User: The target is a bacterial glutaredoxin.

Target sequence: MAEVIIYRTQYCPYCDMAKRLFREMEVPFEEIDITHDPEARAELIQRTGGKRTVPQIFINGTSVGGFTDVQALRRSGELDTMLATQ

Starting nanobody, numbered sequentially: QVQLQESGGGLVQAGGSLRLSCAASGNLNYKYYMGWYRQAPGKEREFVASIRDDGRTKYADSVKGRFTISRDNAKNTVYLQMNSLKPEDTAVYYCAVYAILPGAGNELLDYWGQGTQVTVSS

A model of the two together, with the target as the first chain:
């Protein structure tokens, strides 16, 4: 089963949309709320090579980008492939 | 844009006290928190203290019990009360603001002051 992690803040429409996308696909995910967490914020920036937006989604430890990136991966079929890999 | 202005640094004898201030100007209607970092010559910048928008504080072990961070939200100002100062507290002290800019996806913004020198003599 693929590991899905969503870094998010409170009051983030694209974060909510990313969560809904994975829920509709019946894919479990972990959320990391960085609203008040400077260490998690620094970790996100480091793990993405400097990205400063939320959401940021990781699948099996790989940074796949934000909501629009995940949406594009879904349209191409690549998201299903990534989620099928262990 | 956010600008940070630090004040209150200076020269003090060991055992003495200083109070640093950091006034933030600009649009801070977003979720944010503020903190203090310090850097001695030839060393990496290190965390000193932080305060969240809900008032919760955090301190480096080296300053617990001696330093107190507080904020005045009406003035967008954070304070660092430094008591029982030691020569090893000598450093440039930097104020930082970590803000979240709302949008469809939120943007993470970091603002830093230019620093204020604190020198503690024996």
């Amino acid at each position: 089963m693929a590991e899905v992690i969503i870094y998010r803040t409170q009051y983030c429409p694209y974060c909510d949309m990313a969560k809904r996308l994975f829920r509709e696909m019946e894919v479990p995910f972990e959320e990391i709320d960085i609203t008040h967490d400077p260490e998690a914020r620094a970790e996100l920036i480091q793990r993405t090579g400097g990205k400063r937006t939320v959401p940021q989604i990781f699948i099996n430890g790989t940074s796949v980008g934000g909501f629009t990136d995940v949406q594009a991966l879904r349209r191409s079929g690549e998201l299903d492939t990534m989620l099928a890999t262990q | 844009q956010v600008q940070l202005q630090e004040s209150g640094g200076g020269l003090v004898q060991a055992g003495g006290s200083l109070r640093l201030s950091c006034a933030a100007s600009g649009n801070l209607n977003y979720k944010y928190y503020m903190g203090w970092y310090r850097q001695a010559p030839g060393k990496e910048r290190e965390f000193v203290a932080s305060i969240r928008d809900d008032g919760r504080t955090k301190y480096a072990d080296s300053v617990k019990g001696r330093f107190t961070i507080s904020r005045d939200n009406a003035k967008n100002t954070v304070y660092l009360q430094m008591n029982s100062l030691k020569p090893e507290d000598t450093a440039v002290y930097y104020c930082a603001v970590y803000a979240i800019l709302p949008g469809a996806g939120n943007e993470l913004l970091d603002y830093w002051g230019q620093g204020t020198q604190v020198t503690v003599s024996s």

The structures and binding effects discussed here are computed, and none is an experimental measurement.

What does R52S do in the binder's CDR2, where the arginine rests against target His36?

Model: It is predicted to be neutral. Ser52 still meets His36, and binder Arg56 now does too, which may compensate for the shorter side chain. The starting design remains the template.

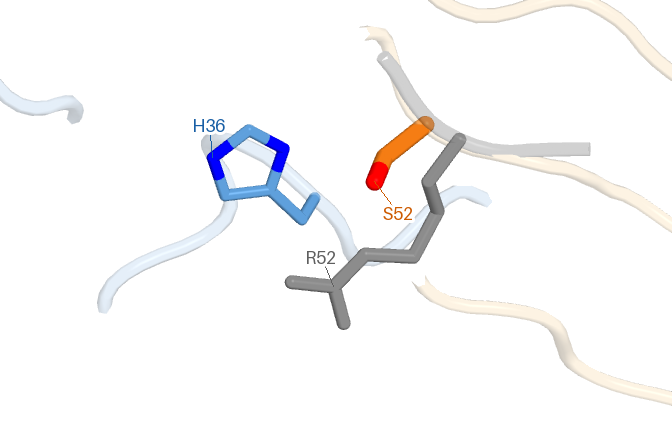
R52S near target His36, with the old side chain gray, the new one orange and target residues blue. Dashes in these pictures mark polar contacts in a single prediction; the text follows the consensus of the predictions, so the two can differ.

User: In CDR3, Leu108 lies against target Ile34, Arg41 and Arg52, and hydrogen-bonds backbone to backbone with that Arg52. What about L108T?

Model: Predicted affinity decreases sharply, and the mutant has no reliable placement. Threonine is shorter and more polar, so it probably cannot fill the space between Ile34 and the arginines' hydrocarbon stems.

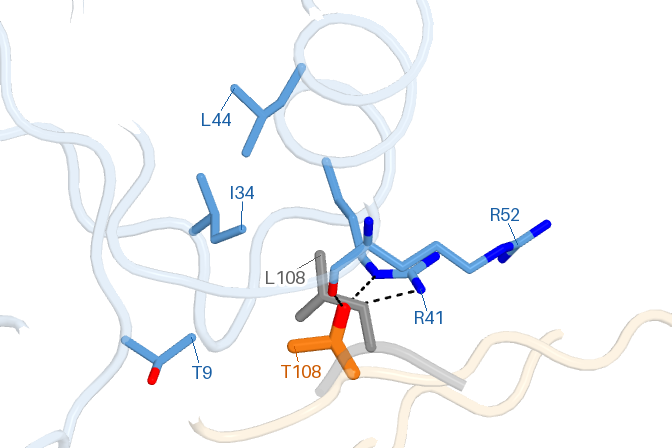
L108T with target Ile34, Arg41 and Arg52.

User: Binder Asn106 hydrogen-bonds to target Thr9 and the backbones of Gln10, Tyr11 and Val54, and touches Cys12. How does N106I fare?

Model: It is predicted to bind far more weakly, with its position on the target uncertain. Isoleucine's side chain cannot form hydrogen bonds, so it likely leaves polar groups in this target loop without a partner.

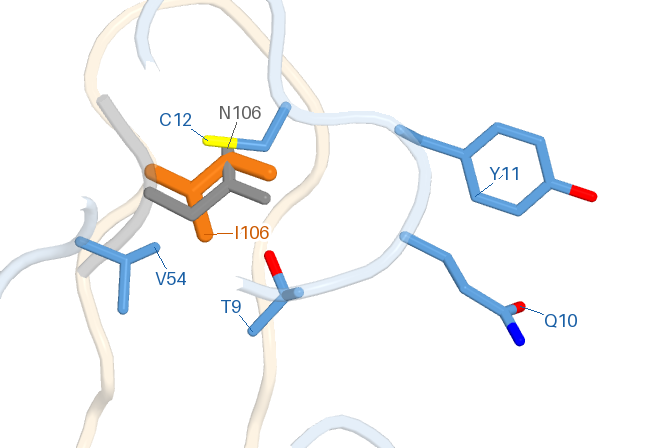
N106I with target Thr9, Gln10, Tyr11, Cys12 and Val54.

User: Suppose A99E and L108E come together. Ala99's backbone bonds to target Arg41, which Leu108 also touches.

Model: The pair is predicted to be deleterious, and no dependable binding geometry emerges. Glutamate might seem suited to nearby arginines, but losing leucine's nonpolar bulk may outweigh any attraction. The edits' separate effects are unknown.

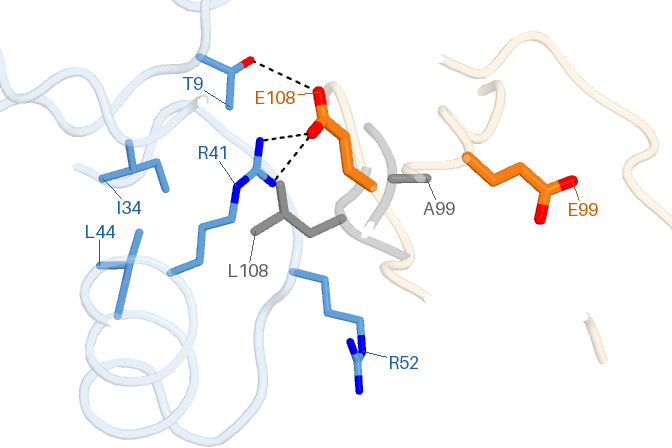
L108E and A99E with target Ile34, Arg41 and Arg52.

User: In CDR1, Tyr33 leans on target Pro38. What happens with Y33R?

Model: Predicted affinity is essentially unchanged, so the template stays. Arg33 keeps the Pro38 contact, reaches target His36 and hydrogen-bonds to its backbone. The aromatic ring appears dispensable, though the added bond brings no clear gain.

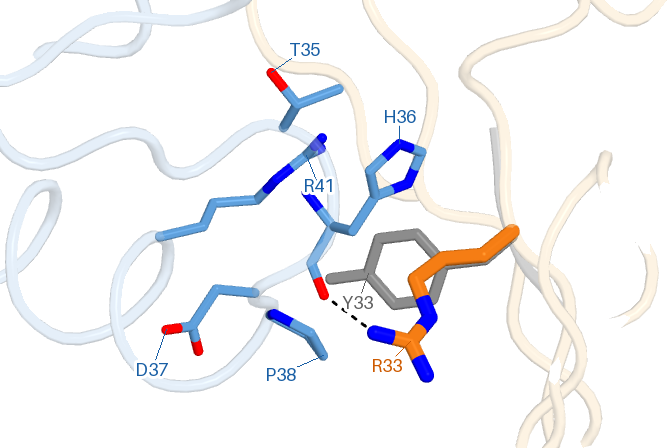
Y33R with target His36 and Pro38.

User: And D53N with L108Y? Binder Asp53 only grazes target His36, while Leu108 sits among Ile34 and the arginines.

Model: This mutant is predicted to bind more weakly, and its docking is uncertain. Tyrosine may be too bulky for the leucine's place, but D53N could also contribute.

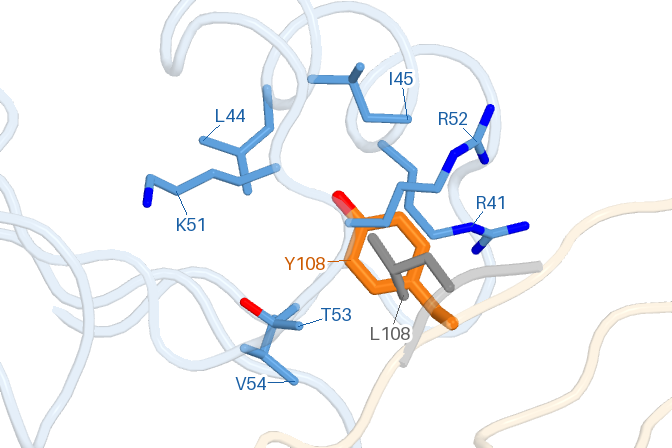
L108Y with target Arg41, Leu44, Arg52 and Val54.

User: Binder Asp110 forms salt bridges with target Arg41 and Arg52. What does D110E do?

Model: The edit is predicted to be neutral and is not kept. Glu110 loses the bridges and merely brushes target Arg52. Perhaps negative charge nearby matters more than exact pairing.

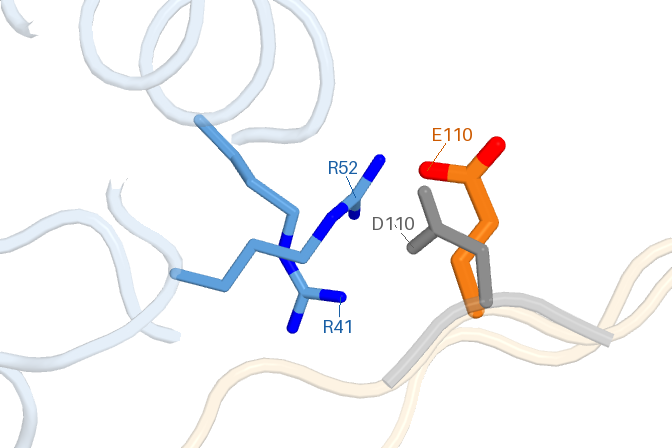
D110E with target Arg41 and Arg52.

User: What about D110R, at the same salt-bridging aspartate?

Model: There is a large decrease in predicted affinity, with no trustworthy arrangement of the complex. A positive side chain facing the target's arginines is probably repelled, which would explain why glutamate is tolerated and arginine is not.

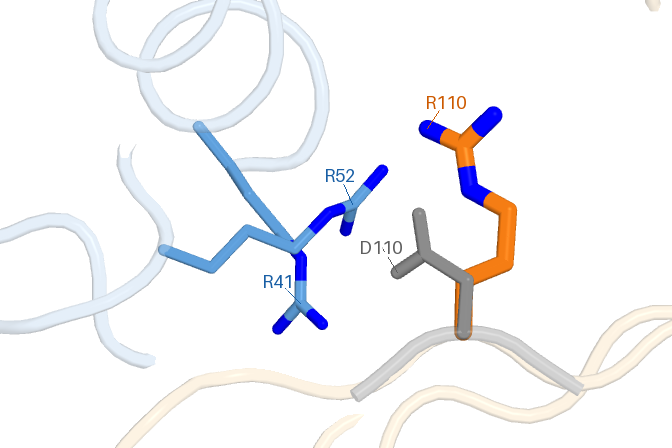
D110R laid onto the template's pose, with target Arg41 and Arg52.

User: Tyr32 in CDR1 has no consistent contact with the target. Does Y32I matter?

Model: It is predicted to bind more tightly and becomes the template. Ile32 lightly touches target Thr35 and His36. Such faint contacts hardly explain the gain, though a smaller side chain might let CDR1 settle closer.

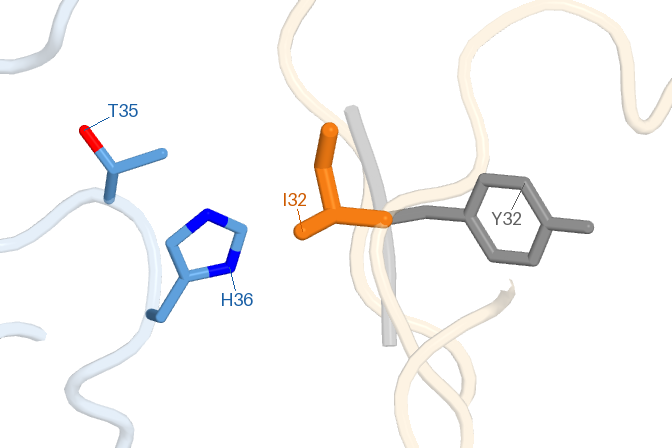
Y32I with target Thr35 and His36.

User: Now take Y33L with A104R. In this template Tyr33 touches target His36 and Pro38, while Ala104 in CDR3 lies against target Tyr14 and shares a backbone hydrogen bond with it.

Model: Together they are predicted to be beneficial, and both enter the template. Leu33 keeps Pro38, and Arg104 lies against Tyr14, though the backbone bond is not evident in this model. Binder Ile32 now presses on His36, Asp53 hydrogen-bonds to it, and Tyr98 reaches Pro38. A closer fit around that target patch may be responsible, but neither edit can be credited alone.

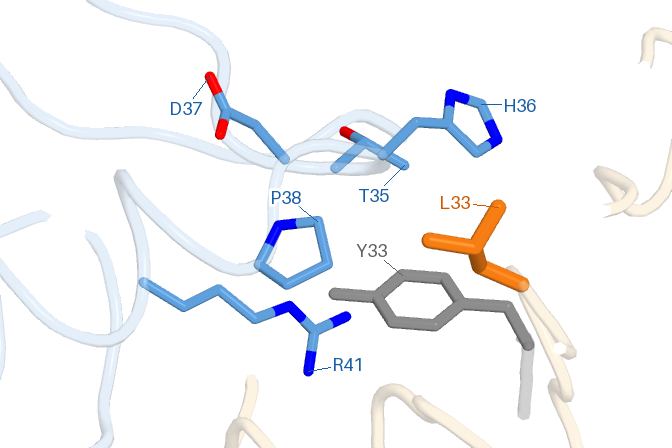
Y33L with target His36 and Pro38.

User: How about G105I plus L108E? Binder Gly105 skims target Tyr14 and Val54, and Leu108 still fills its spot beside Ile34.

Model: Predicted affinity falls steeply, and the binder has no well-defined position. Isoleucine could crowd a turn that needs glycine, glutamate could be a poor substitute for nonpolar leucine, or both.

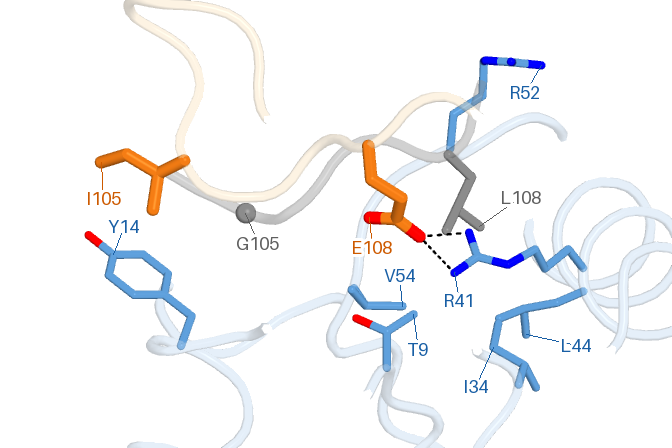
L108E and G105I with target Tyr14, Ile34, Arg41, Arg52 and Val54.

User: Glu107 in CDR3 makes only glancing contact with target Arg52 and Thr53. What does E107D do?

Model: It is predicted to be strongly deleterious. Asp107 grazes only Thr53, and binder Asp53 loses its hydrogen bond to His36. These small changes do not account for so large an effect, although holding the charge nearer the backbone might disturb the loop.

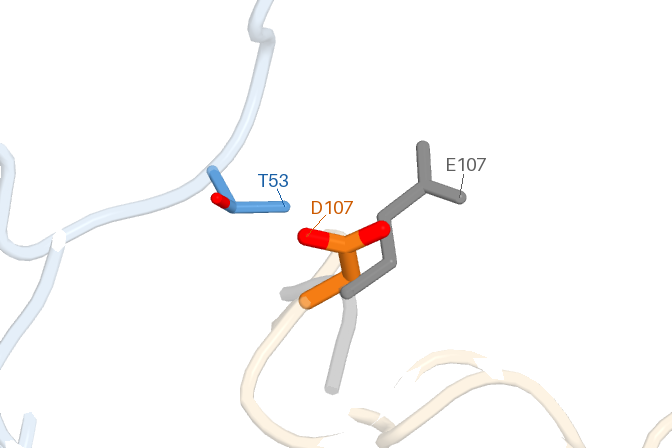
E107D with target Thr53, the template laid onto the mutant's pose.

User: And E107K, replacing the same lightly touching glutamate?

Model: Predicted affinity increases, making this the template. Lys107 still just brushes target Arg52 and Thr53, while binder Leu33 gains contact with His36. The Asp53 hydrogen bond disappears here too, so its loss is unlikely to explain the aspartate result. Length may help at position 107, but the contacts do not show why lysine surpasses glutamate.

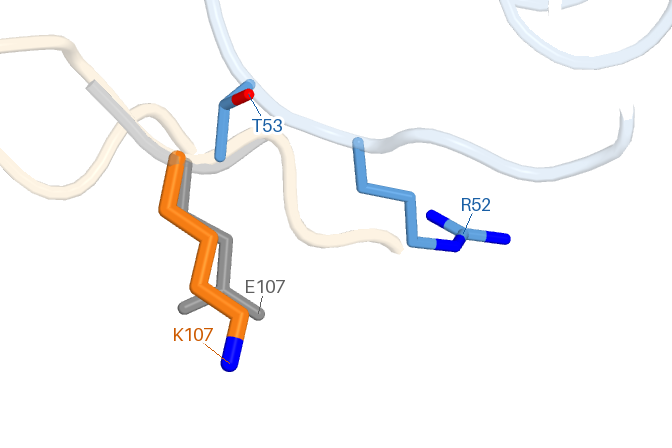
E107K with target Arg52 and Thr53.

User: What does N106I do in this template? Asn106 bonds to target Thr9 and the Tyr11 and Val54 backbones, and touches Cys12.

Model: The mutant is predicted to bind more weakly. Ile106 nestles against Cys12 and Val54 and keeps the Val54 backbone bond, but those to Thr9 and Tyr11 vanish. Binder Ile100 loses Thr9 and Thr35, and Leu108 loses a bond to target Arg52. Binder Asp53 regains its bond to His36 and Asp110 its bridge to Arg41, evidently without compensating. The asparagine probably anchors the surrounding loop.

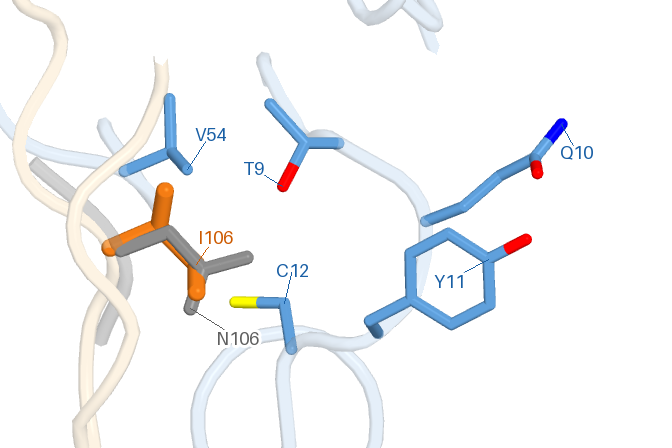
N106I with target Thr9, Gln10, Tyr11, Cys12 and Val54.

User: Consider Y98I with K107Y. Tyr98 in CDR3 spans target Pro38 and Arg41, and Lys107 skims Arg52 and Thr53.

Model: The combination is predicted to bind much more weakly. Ile98 keeps Arg41 but loses Pro38, while Tyr107 makes fuller contact with target Arg52 and Thr53. Losing the ring at 98 is a plausible cause, though the edits cannot be separated.

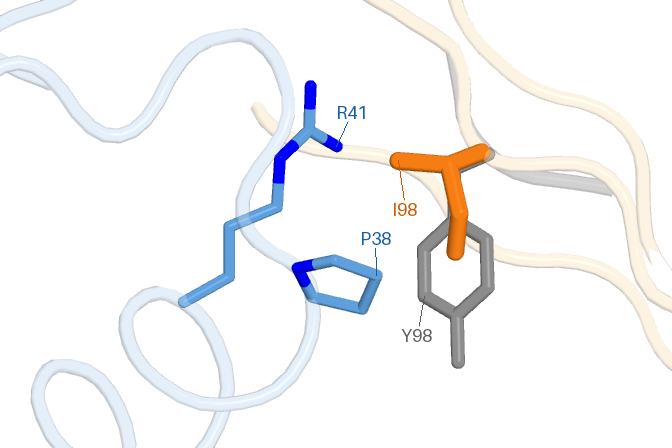
Y98I with target Pro38 and Arg41.

User: Binder Ile100 sits against target Thr9 and Thr35. What about I100Q?

Model: Predicted affinity decreases greatly. Gln100 hydrogen-bonds to Thr9 but leaves Thr35, and the binder shifts. Leu33 loses Pro38, Arg104 loses the backbone bond to Tyr14 that it has in the template, and Leu108 trades Ile34 for Val54. Isoleucine's compact nonpolar shape seems to seat the binder better than a new hydrogen bond does.

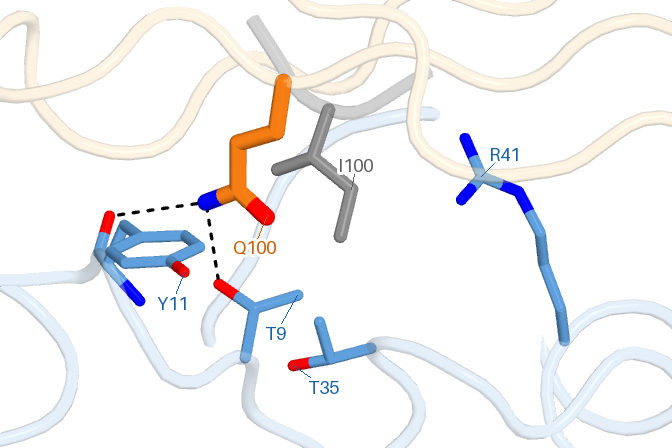
I100Q with target Thr9, Tyr11, Thr35 and Arg41.

User: What if Y98H accompanies D110S? Tyr98 covers target Pro38 and Arg41, and Asp110 now bridges only to target Arg52.

Model: That pairing is predicted to be highly deleterious, leaving the binding mode unresolved. Histidine offers a smaller, more polar ring and serine removes the negative charge, so either could be responsible.

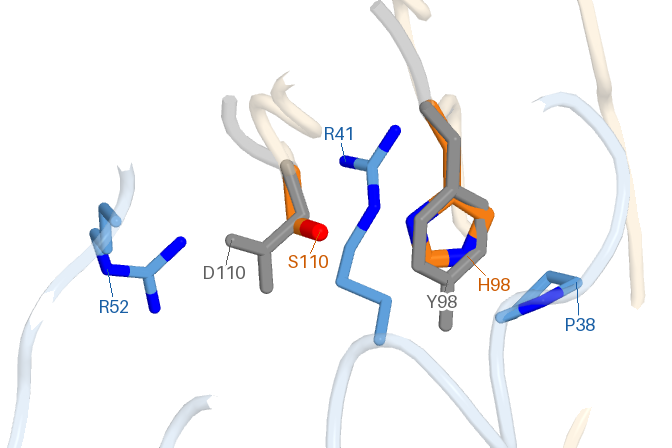
Y98H and D110S laid onto the template's pose, with target Pro38, Arg41 and Arg52.

User: And Y98K alone, at that tyrosine over Pro38 and Arg41?

Model: It is predicted to bind far more weakly, with no convincing fit to the target. Lysine removes the broad ring and puts positive charge near Arg41. With the other edits here, this suggests that tyrosine's large, flat surface matters.

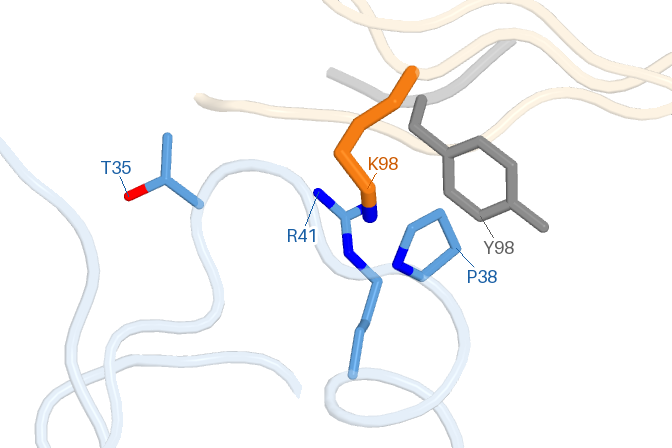
Y98K laid onto the template's pose, with target Thr35, Pro38 and Arg41.

User: Which design comes out best overall?

Model: The template carrying Y32I, Y33L, A104R and E107K. It is predicted to bind far more tightly than the starting nanobody, and its interface is modelled with confidence.

Final sequence: QVQLQESGGGLVQAGGSLRLSCAASGNLNYKILMGWYRQAPGKEREFVASIRDDGRTKYADSVKGRFTISRDNAKNTVYLQMNSLKPEDTAVYYCAVYAILPGRGNKLLDYWGQGTQVTVSS

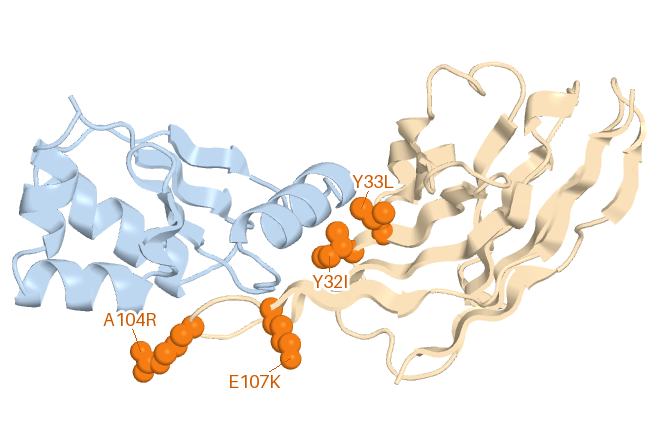
The final complex, with the target pale blue, the binder pale orange and side chains that differ from the start as orange spheres.

User: What does this target want from a binder?

Model: The predictions favor a CDR3 that combines close nonpolar fit with well-placed hydrogen bonds. Binder Tyr98 supplies a broad ring over target Pro38 and Arg41, Ile100 a branched nonpolar group against Thr9 and Thr35, and Leu108 another among Ile34, Arg41 and Arg52. Asn106 provides an amide for the loop around target Thr9 and Tyr11, and position 110 suits an acid facing target Arg52. Backbone bonds from binder positions 99, 104, 106, 108 and 109 hold the loop along the target.

The predicted gains come from around that core: isoleucine at 32 near target His36, lysine at 107, and leucine at 33 together with arginine at 104. The predictions argue against threonine at 108, glutamine at 100, isoleucine at 106, aspartate at 107, and positive charge at 98 or 110. Glutamate or tyrosine at 108 and isoleucine at 105 also look unfavorable, though they appear only alongside other edits.